# Substitutions in a minibinder against a nucleotidyltransferase family protein

The target was a nucleotidyltransferase family protein from Pseudomonadota.

Target sequence: MVKPDFPMLLQPGVQKLSMADLHALAVAPFTSQRRQDLFQLFTNWQNAIRQAGVSGALWVDGSYLTEKPDPGDIDCVLWQPQWTRNTPMTPADQQQIASLMDHNGVKAVYHLDLYVERVVDFHRQAYWSGVLGFSHDRTTAKGFAEITL

Starting binder sequence: MLTEEEAKARIAGFRYLLHLLERGRSISALEPFNFPEFSPEEKREKRRYLEEALRYYQRALREARRRSQ

Predicted complex (target, then binder):
Amino acid sequence: MVKPDFPMLLQPGVQKLSMADLHALAVAPFTSQRRQDLFQLFTNWQNAIRQAGVSGALWVDGSYLTEKPDPGDIDCVLWQPQWTRNTPMTPADQQQIASLMDHNGVKAVYHLDLYVERVVDFHRQAYWSGVLGFSHDRTTAKGFAEITL
Amino acid sequence: MLTEEEAKARIAGFRYLLHLLERGRSISALEPFNFPEFSPEEKREKRRYLEEALRYYQRALREARRRSQ
């Protein structure tokens, strides 16, 4: 059976949201334990990577930002991660950050489908805008979120 | 060599970037994603670049479709 796309929660384009905005949009209106669990895991990951000394911008999309009752994960792109501390990064810092950016590990632990983009140019921006900002057949524009890390 | 799906995504993305350029609006905290009020000359230069990229990926899509025949 071909699954239909669920209605989008956001207006087309990149929409700037706080984590409180995301909760109000994607968690509070639903009676889904899965949505609550995913929100907590996403918060835990953000706290961990922020505490490890990383800032950046997150693009968030997927069925989590639709009316789907129980989405399986959150889709996320971390743009331009930057070291936030005044001291040089140690080898231990590097190892911790690498583990928090590892696609398979992060997906297994946090159910976060994470991609990291260290270089920002129009071609990478266009790719993700086209993937995240449109329906699967690319005929309908949809909204996705930007969250400051 | 791009797949059909990769080419479609990039085409959609460049059309979106051209739309943003025409509106002159910033909707992202990331500097490369911000389209401020450019001078008319800067806007023409950015448009040319984005349109050339769009044409490149439209060709890539056609090539990918031929390969799948």
């Amino acid at each position: 059976m071909v699954k239909p796309d669920f209605p989008m929660l956001l207006q087309p384009g990149v929409q700037k949201l706080s984590m409180a905005d995301l909760h109000a949009l994607a968690v509070a209106p639903f009676t889904s334990q899965r949505r609550q669990d995913l929100f907590q895991l996403f918060t835990n990951w953000q706290n961990a990577i922020r505490q490890a000394g990383v800032s950046g911008a997150l693009w968030v999309d997927g069925s989590y930002l639709t009316e789907k009752p129980d989405p399986g994960d959150i889709d996320c792109v971390l743009w331009q991660p930057q070291w936030t501390r005044n001291t040089p990064m140690t080898p231990a810092d590097q190892q911790q950050i690498a583990s928090l950016m590892d696609h398979n590990g992060v997906k297994a632990v946090y159910h976060l489908d994470l991609y990291v983009e260290r270089v920002v140019d129009f071609h990478r921006q266009a790719y993700w805008s086209g993937v995240l900002g449109f329906s699967h057949d690319r005929t309908t524009a949809k909204g996705f979120a930007e969250i400051t890390l | 060599m791009l797949t059909e799906e990769e080419a479609k995504a990039r085409i959609a993305g460049f059309r979106y970037l051209l739309h943003l350029l025409e509106r002159g609006r910033s909707i992202s905290a990331l500097e490369p994603f911000n389209f401020p009020e450019f001078s008319p000359e800067e806007k023409r230069e950015k448009r040319r670049y984005l349109e050339e990229a769009l044409r490149y990926y439209q060709r890539a899509l056609r090539e990918a479709r031929r390969r799948s025949q």

All structures and binding effects here were computed, not measured, and may be mistaken.

## Trial 1: A29S

A29, in the binder's loop, hydrogen-bonded to target E146 through its backbone. With serine there, the design was predicted to bind better than the starting one. S29 kept the backbone bond and also reached E146 with its side chain. The likely benefit lay in the hydroxyl, which can donate a hydrogen bond to a carboxylate while adding little bulk. A29S was carried forward.

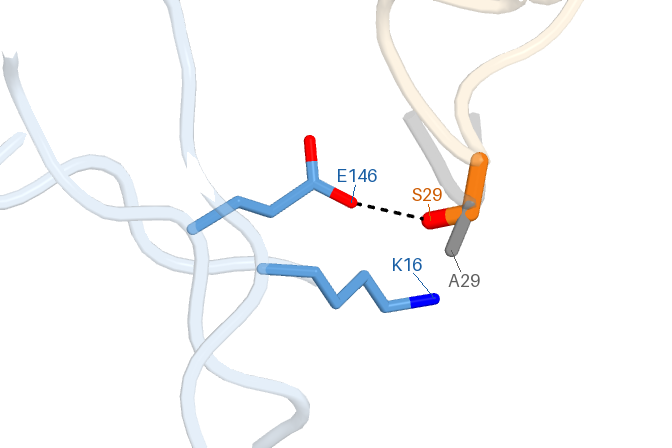
A29S beside target K16 and E146, with the old side chain in gray, the new one in orange and target residues in blue. These views use one predicted model apiece and draw its polar contacts as dashes; the text goes by what most predictions agree on, which may be fewer bonds.

## Trial 2: E31W

Binder loop residue E31, which grazed target V120 and Q125, was changed to tryptophan. Predicted binding stayed about level with the best design so far, and the substitution was set aside. W31 only brushed Q125, so its large ring apparently found no useful surface to cover.

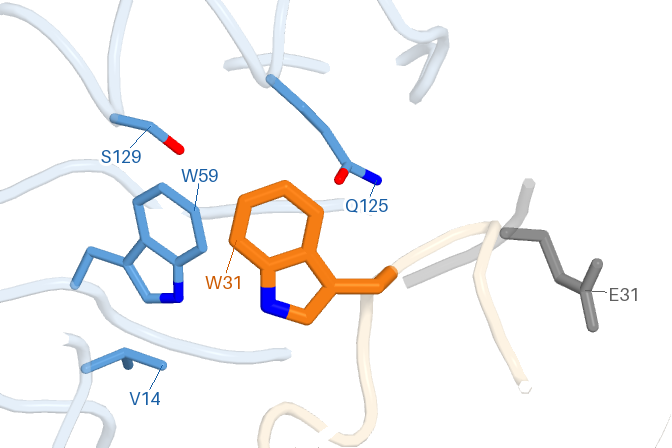
E31W near target V14, W59, Q125 and S129, with the earlier binder superimposed on the new pose.

## Trial 3: Y16D

In the binder's first helix, Y16 rested against target G13 and F134 and hydrogen-bonded to the backbone of V14. Replacing it with aspartate was expected to reduce affinity. D16 retained only a faint contact with F134, probably being too short and polar to stand in for the ring and its hydroxyl. A new salt bridge between binder E5 and target R138 did not make up the difference, and Y16 stayed.

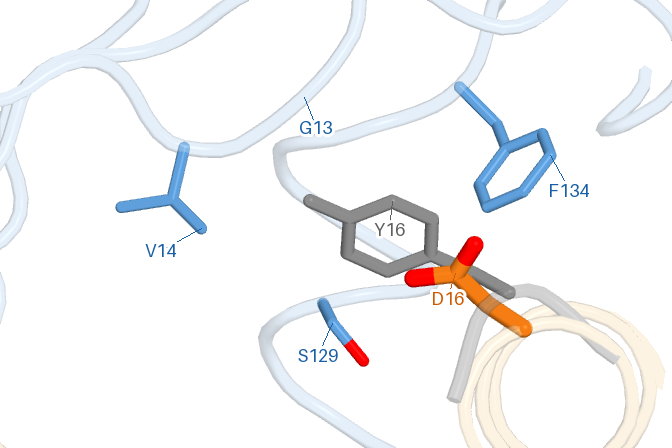
Y16D with target G13, V14, S129 and F134.

## Trial 4: E31L

Leucine was next tried in place of binder E31, with its marginal contacts to target V120 and Q125. This variant was predicted to bind better and became the best design so far. L31 lay against target W59, W79 and V120, suggesting that an aliphatic side chain suited this nonpolar patch better than a carboxylate or a bulky indole.

Other contacts changed too, so the gain may not have been purely local. Binder L30 met target E146 and T148, while binder Y16 lost its hold on G13 and V14, and S29 lost its backbone bond to E146.

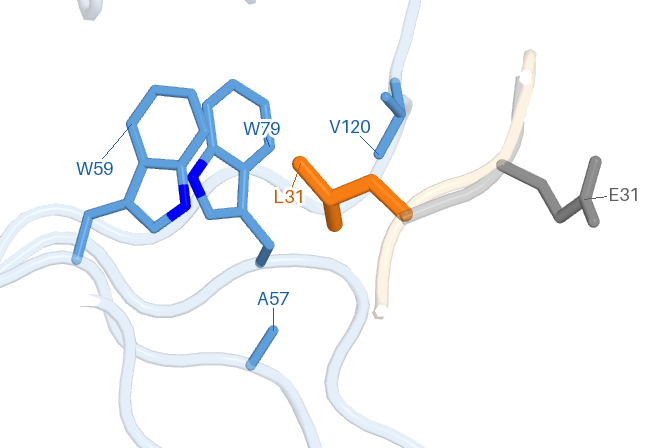
E31L among target A57, W59, W79 and V120.

## Trial 5: R10Y

R10, in the binder's first helix, leaned on target Y127 and sat near the similarly charged R124. Tyrosine at this position was expected to enhance affinity. Y10 maintained the Y127 contact, reached target H123 and hydrogen-bonded to R124. Relief of charge repulsion and the added interactions could each have contributed. R10Y was kept.

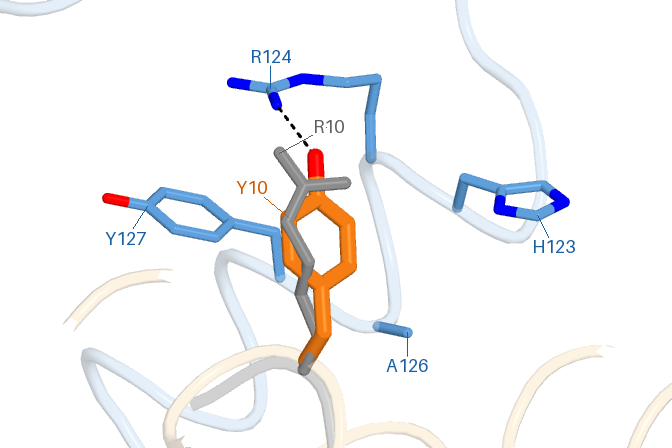
R10Y alongside target H123, R124, A126 and Y127.

## Trial 6: F14K

Lysine replaced binder F14, a first-helix residue nestled against target F122, H123 and A126. The design was predicted to bind far worse. No reliable pose emerged, so the lysine's contacts could not be described. Trading an aromatic ring for a charge that is costly to bury plausibly disrupted the packing between binder and target helices. F14 was retained.

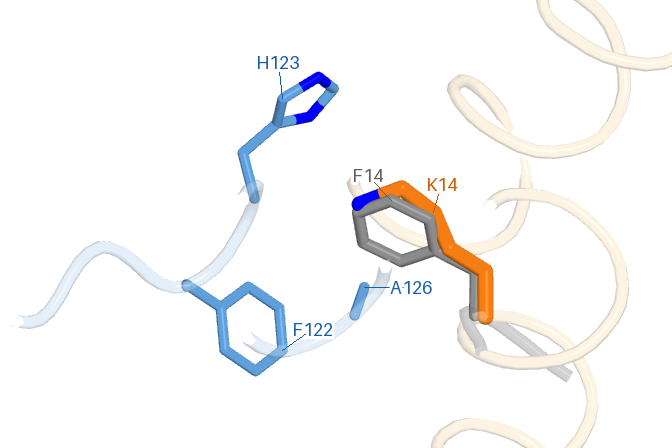
F14K with target F122, H123 and A126.

## Trial 7: G13Y

The binder's own G13, also in the first helix, made only glancing contact with target A126, S129 and G130. Substituting tyrosine was expected to reduce affinity greatly. Y13 pressed against A126 and S129, and the binder shifted on the target. Binder A9 and Y10 found new contacts, but Y10 lost its bond to R124, F14 left H123, and L17 left A126. Glycine, which stayed, probably allowed the helices to approach more closely than a large ring could.

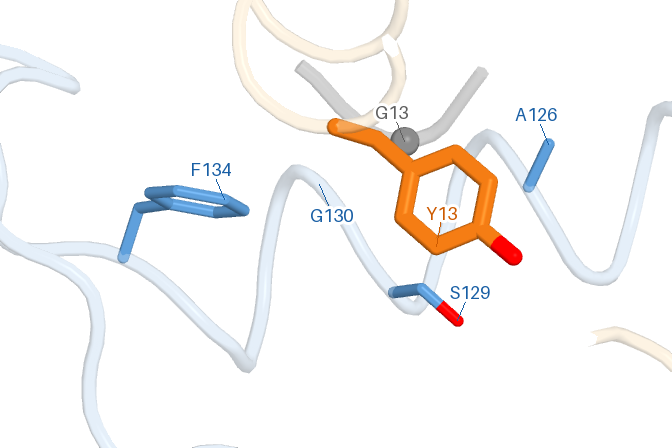
G13Y facing target A126, S129, G130 and F134.

## Trial 8: H19F

H19, in the binder's first helix, had no persistent contact with the target. Changing it to phenylalanine left predicted affinity about the same. F19 was equally unengaged, which suggested a position outside the interface, and histidine remained.

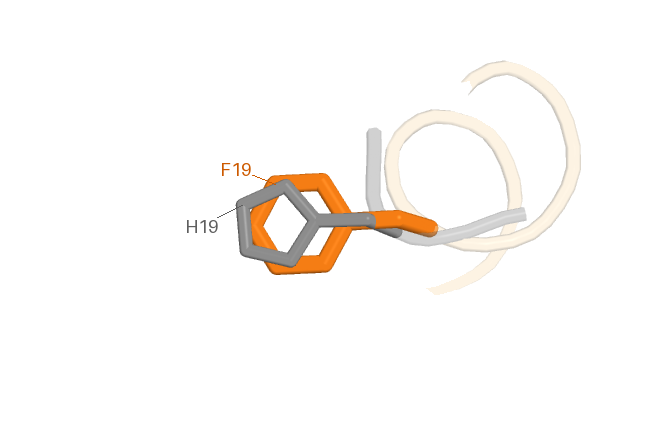
H19F, with no target residue near enough to be shown.

## Trial 9: L31V

Binder L31, then touching target W59, W79, V120 and Q125, was shortened to valine. The variant was predicted to bind about as well as the best design so far. V31 merely skimmed target Q80 and V120, and binder L30 lost contact with K16. The thinner contacts did not explain this tolerance, though it implied that reaching the tryptophans was not essential. Leucine was kept.

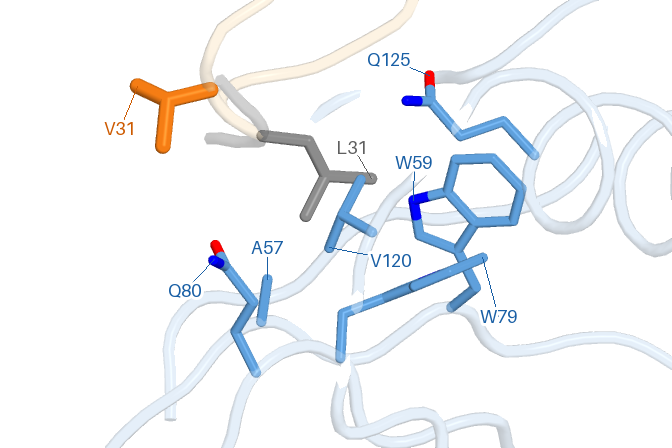
L31V amid target A57, W59, W79, Q80, V120 and Q125.

## Trial 10: A9V

A9, in the binder's first helix, sat against target Y127. Valine there was expected to make little difference to affinity and was not adopted. V9 nevertheless extended the contact to target G130, V131 and R138, and binder E5 formed a salt bridge with R138. There was evidently room for a branched side chain, but a broader contact did not by itself bring a predicted gain.

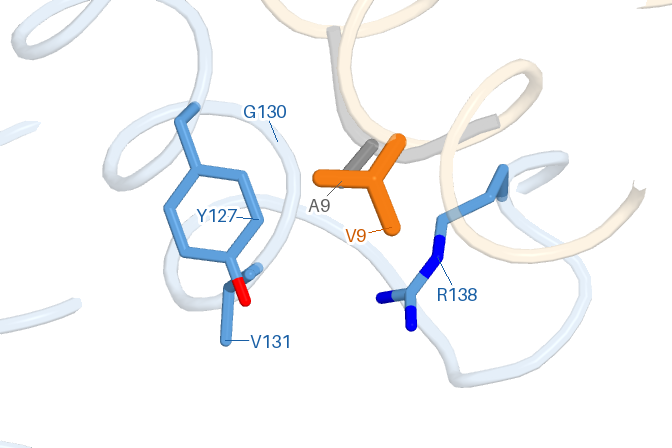
A9V next to target Y127, G130, V131 and R138.

## Trial 11: F33L

Binder loop residue F33, which at this stage contacted target F122, was replaced with leucine. Predicted binding was essentially unchanged. L33 touched target V120, D121, F122 and Q125, while binder I27 parted from W59. An aromatic ring seemed unnecessary here, although F33 stayed in the design.

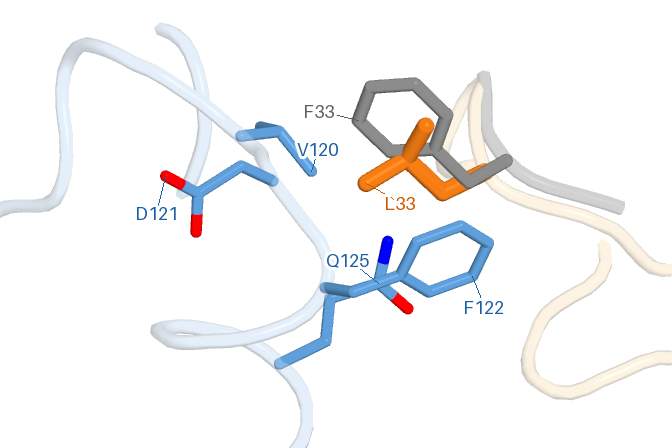
F33L with target V120, D121, F122 and Q125.

## Trial 12: P32S

Serine took the place of P32, which rested on target V120 from the binder's loop. The substitution was expected neither to enhance nor to reduce affinity appreciably. S32 made no lasting target contact, and binder L30 came away from T148. Neither proline's rigidity nor its contact with V120 appeared critical. P32S was not carried forward.

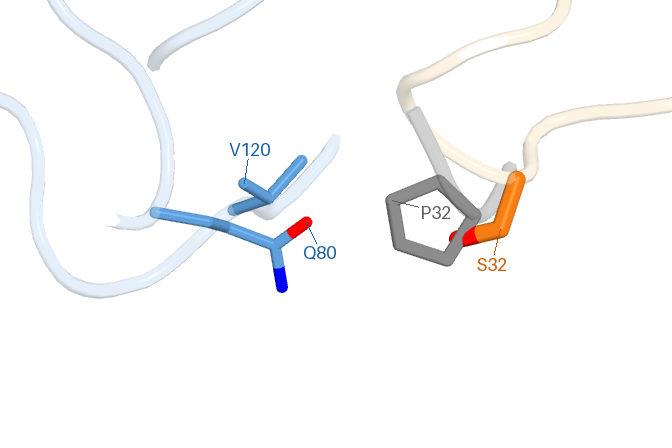
P32S near target Q80 and V120.

## Trial 13: F33G

Changing binder F33 to glycine removed the side chain that lay against target F122. The design was predicted to bind about as well as before, with G33 scarcely reaching F122. Together with the leucine variant, this suggested that the side chain at this position contributed little despite lying in the interface. Phenylalanine again remained.

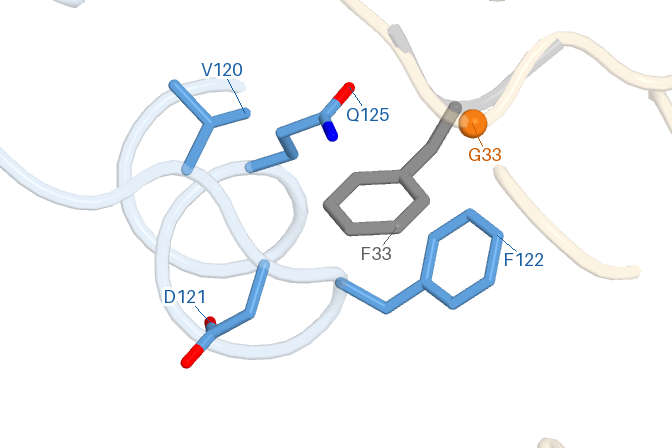
F33G beside target V120, D121, F122 and Q125.

## Trial 14: L30Y

L30, in the binder's loop, lay across target K16, A57, E146 and T148. With tyrosine instead, expected affinity was much the same. Y30 contacted target G56 and A57 and hydrogen-bonded to the backbone of Q80, perhaps exchanging the old interactions for others of similar worth. The best design so far kept leucine.

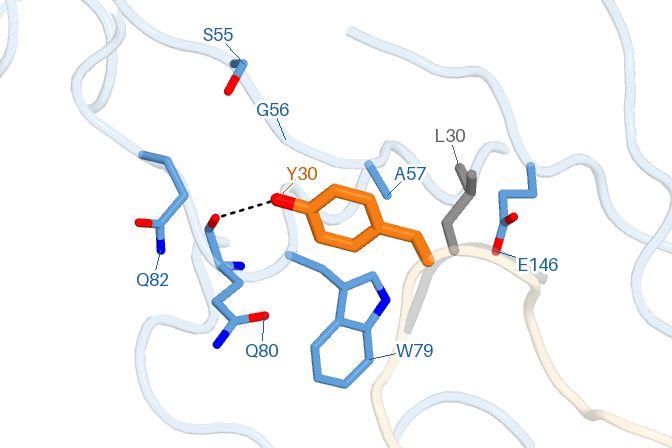
L30Y among target S55, G56, A57, W79, Q80, Q82 and E146.

## Trial 15: K46T

K46, in the binder's second helix, touched target F122 and was changed to threonine. The resulting design was predicted to bind better, and the substitution was kept. T46 still met F122, while the backbone of binder P32 gained a hydrogen bond to target Q125 and binder Y49 settled against H123. A short, uncharged side chain may have let the surrounding residues seat more closely, though the contact at position 46 did not itself explain the gain.

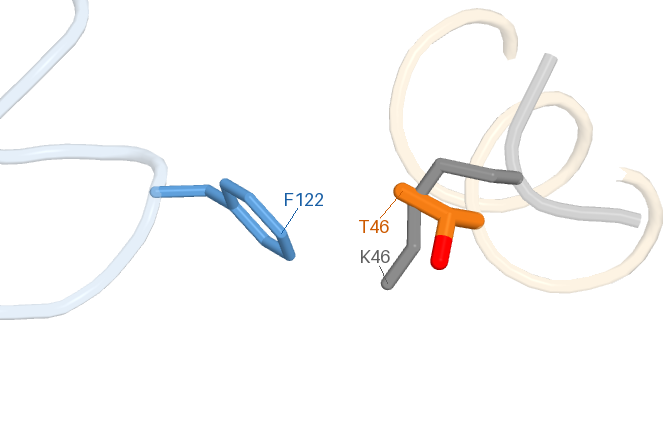
K46T against target F122.

## Trial 16: L30N

Asparagine was tried at binder L30, which still contacted target K16, A57, E146 and T148. Little change in affinity was predicted. N30 lay against E146 and hydrogen-bonded to it, whereas binder S29 lost its backbone and side-chain bonds to that glutamate. The amide may simply have taken over as the partner of E146. L30N was not adopted.

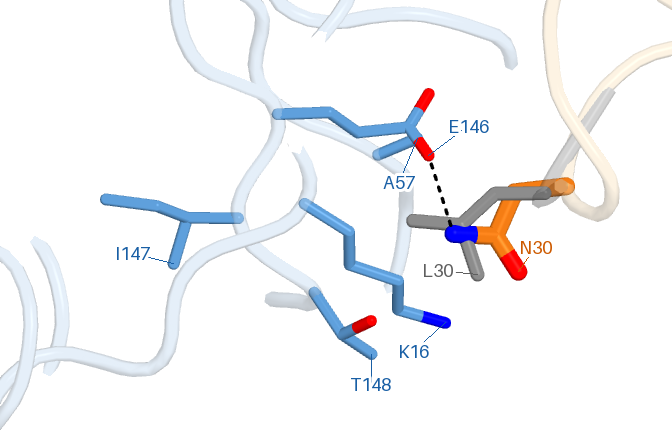
L30N with target K16, A57, E146, I147 and T148.

## The design with R10Y + A29S + E31L + K46T

The best design overall combined R10Y + A29S + E31L + K46T. It was predicted to bind far better than the starting design, and its interface was modelled with confidence.

Final binder sequence: MLTEEEAKAYIAGFRYLLHLLERGRSISSLLPFNFPEFSPEEKRETRRYLEEALRYYQRALREARRRSQ

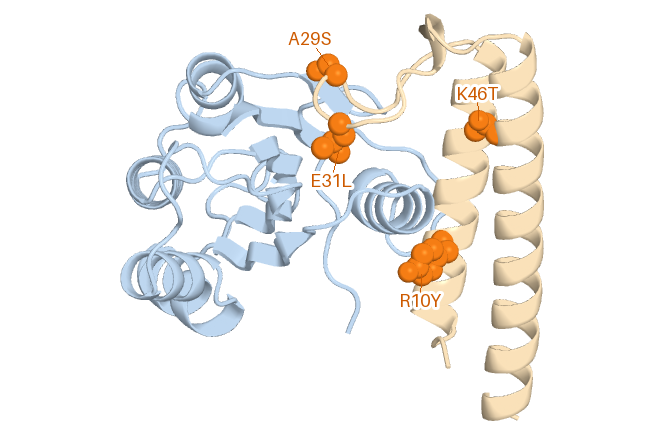
The whole final complex, with the target in pale blue, the binder in pale orange and the side chains that differ from the start as orange spheres.

## What the predictions favored

Along the target helix spanning F122 to V131, the predictions favored aromatic side chains and a close fit. Binder F14 covered F122, H123 and A126, Y10 suited the neighborhood of R124 better than arginine, and glycine at position 13 seemed to leave the necessary clearance. Nearby, binder Y16 covered target F134. From the second helix, Y49, L50 and Y57 gathered around target F122 and H123 but were never varied, and threonine was preferred to lysine at position 46.

In the binder's loop, the predictions favored a small hydrogen-bond donor at position 29, facing target E146, and an aliphatic residue at position 31, near W59, W79 and V120. Binder positions 9, 19, 30, 32 and 33 tolerated the substitutions tried without benefiting from them. The changes to avoid, on these predictions, were a charged residue in place of the ring at binder position 14 or 16, and a bulky side chain at position 13.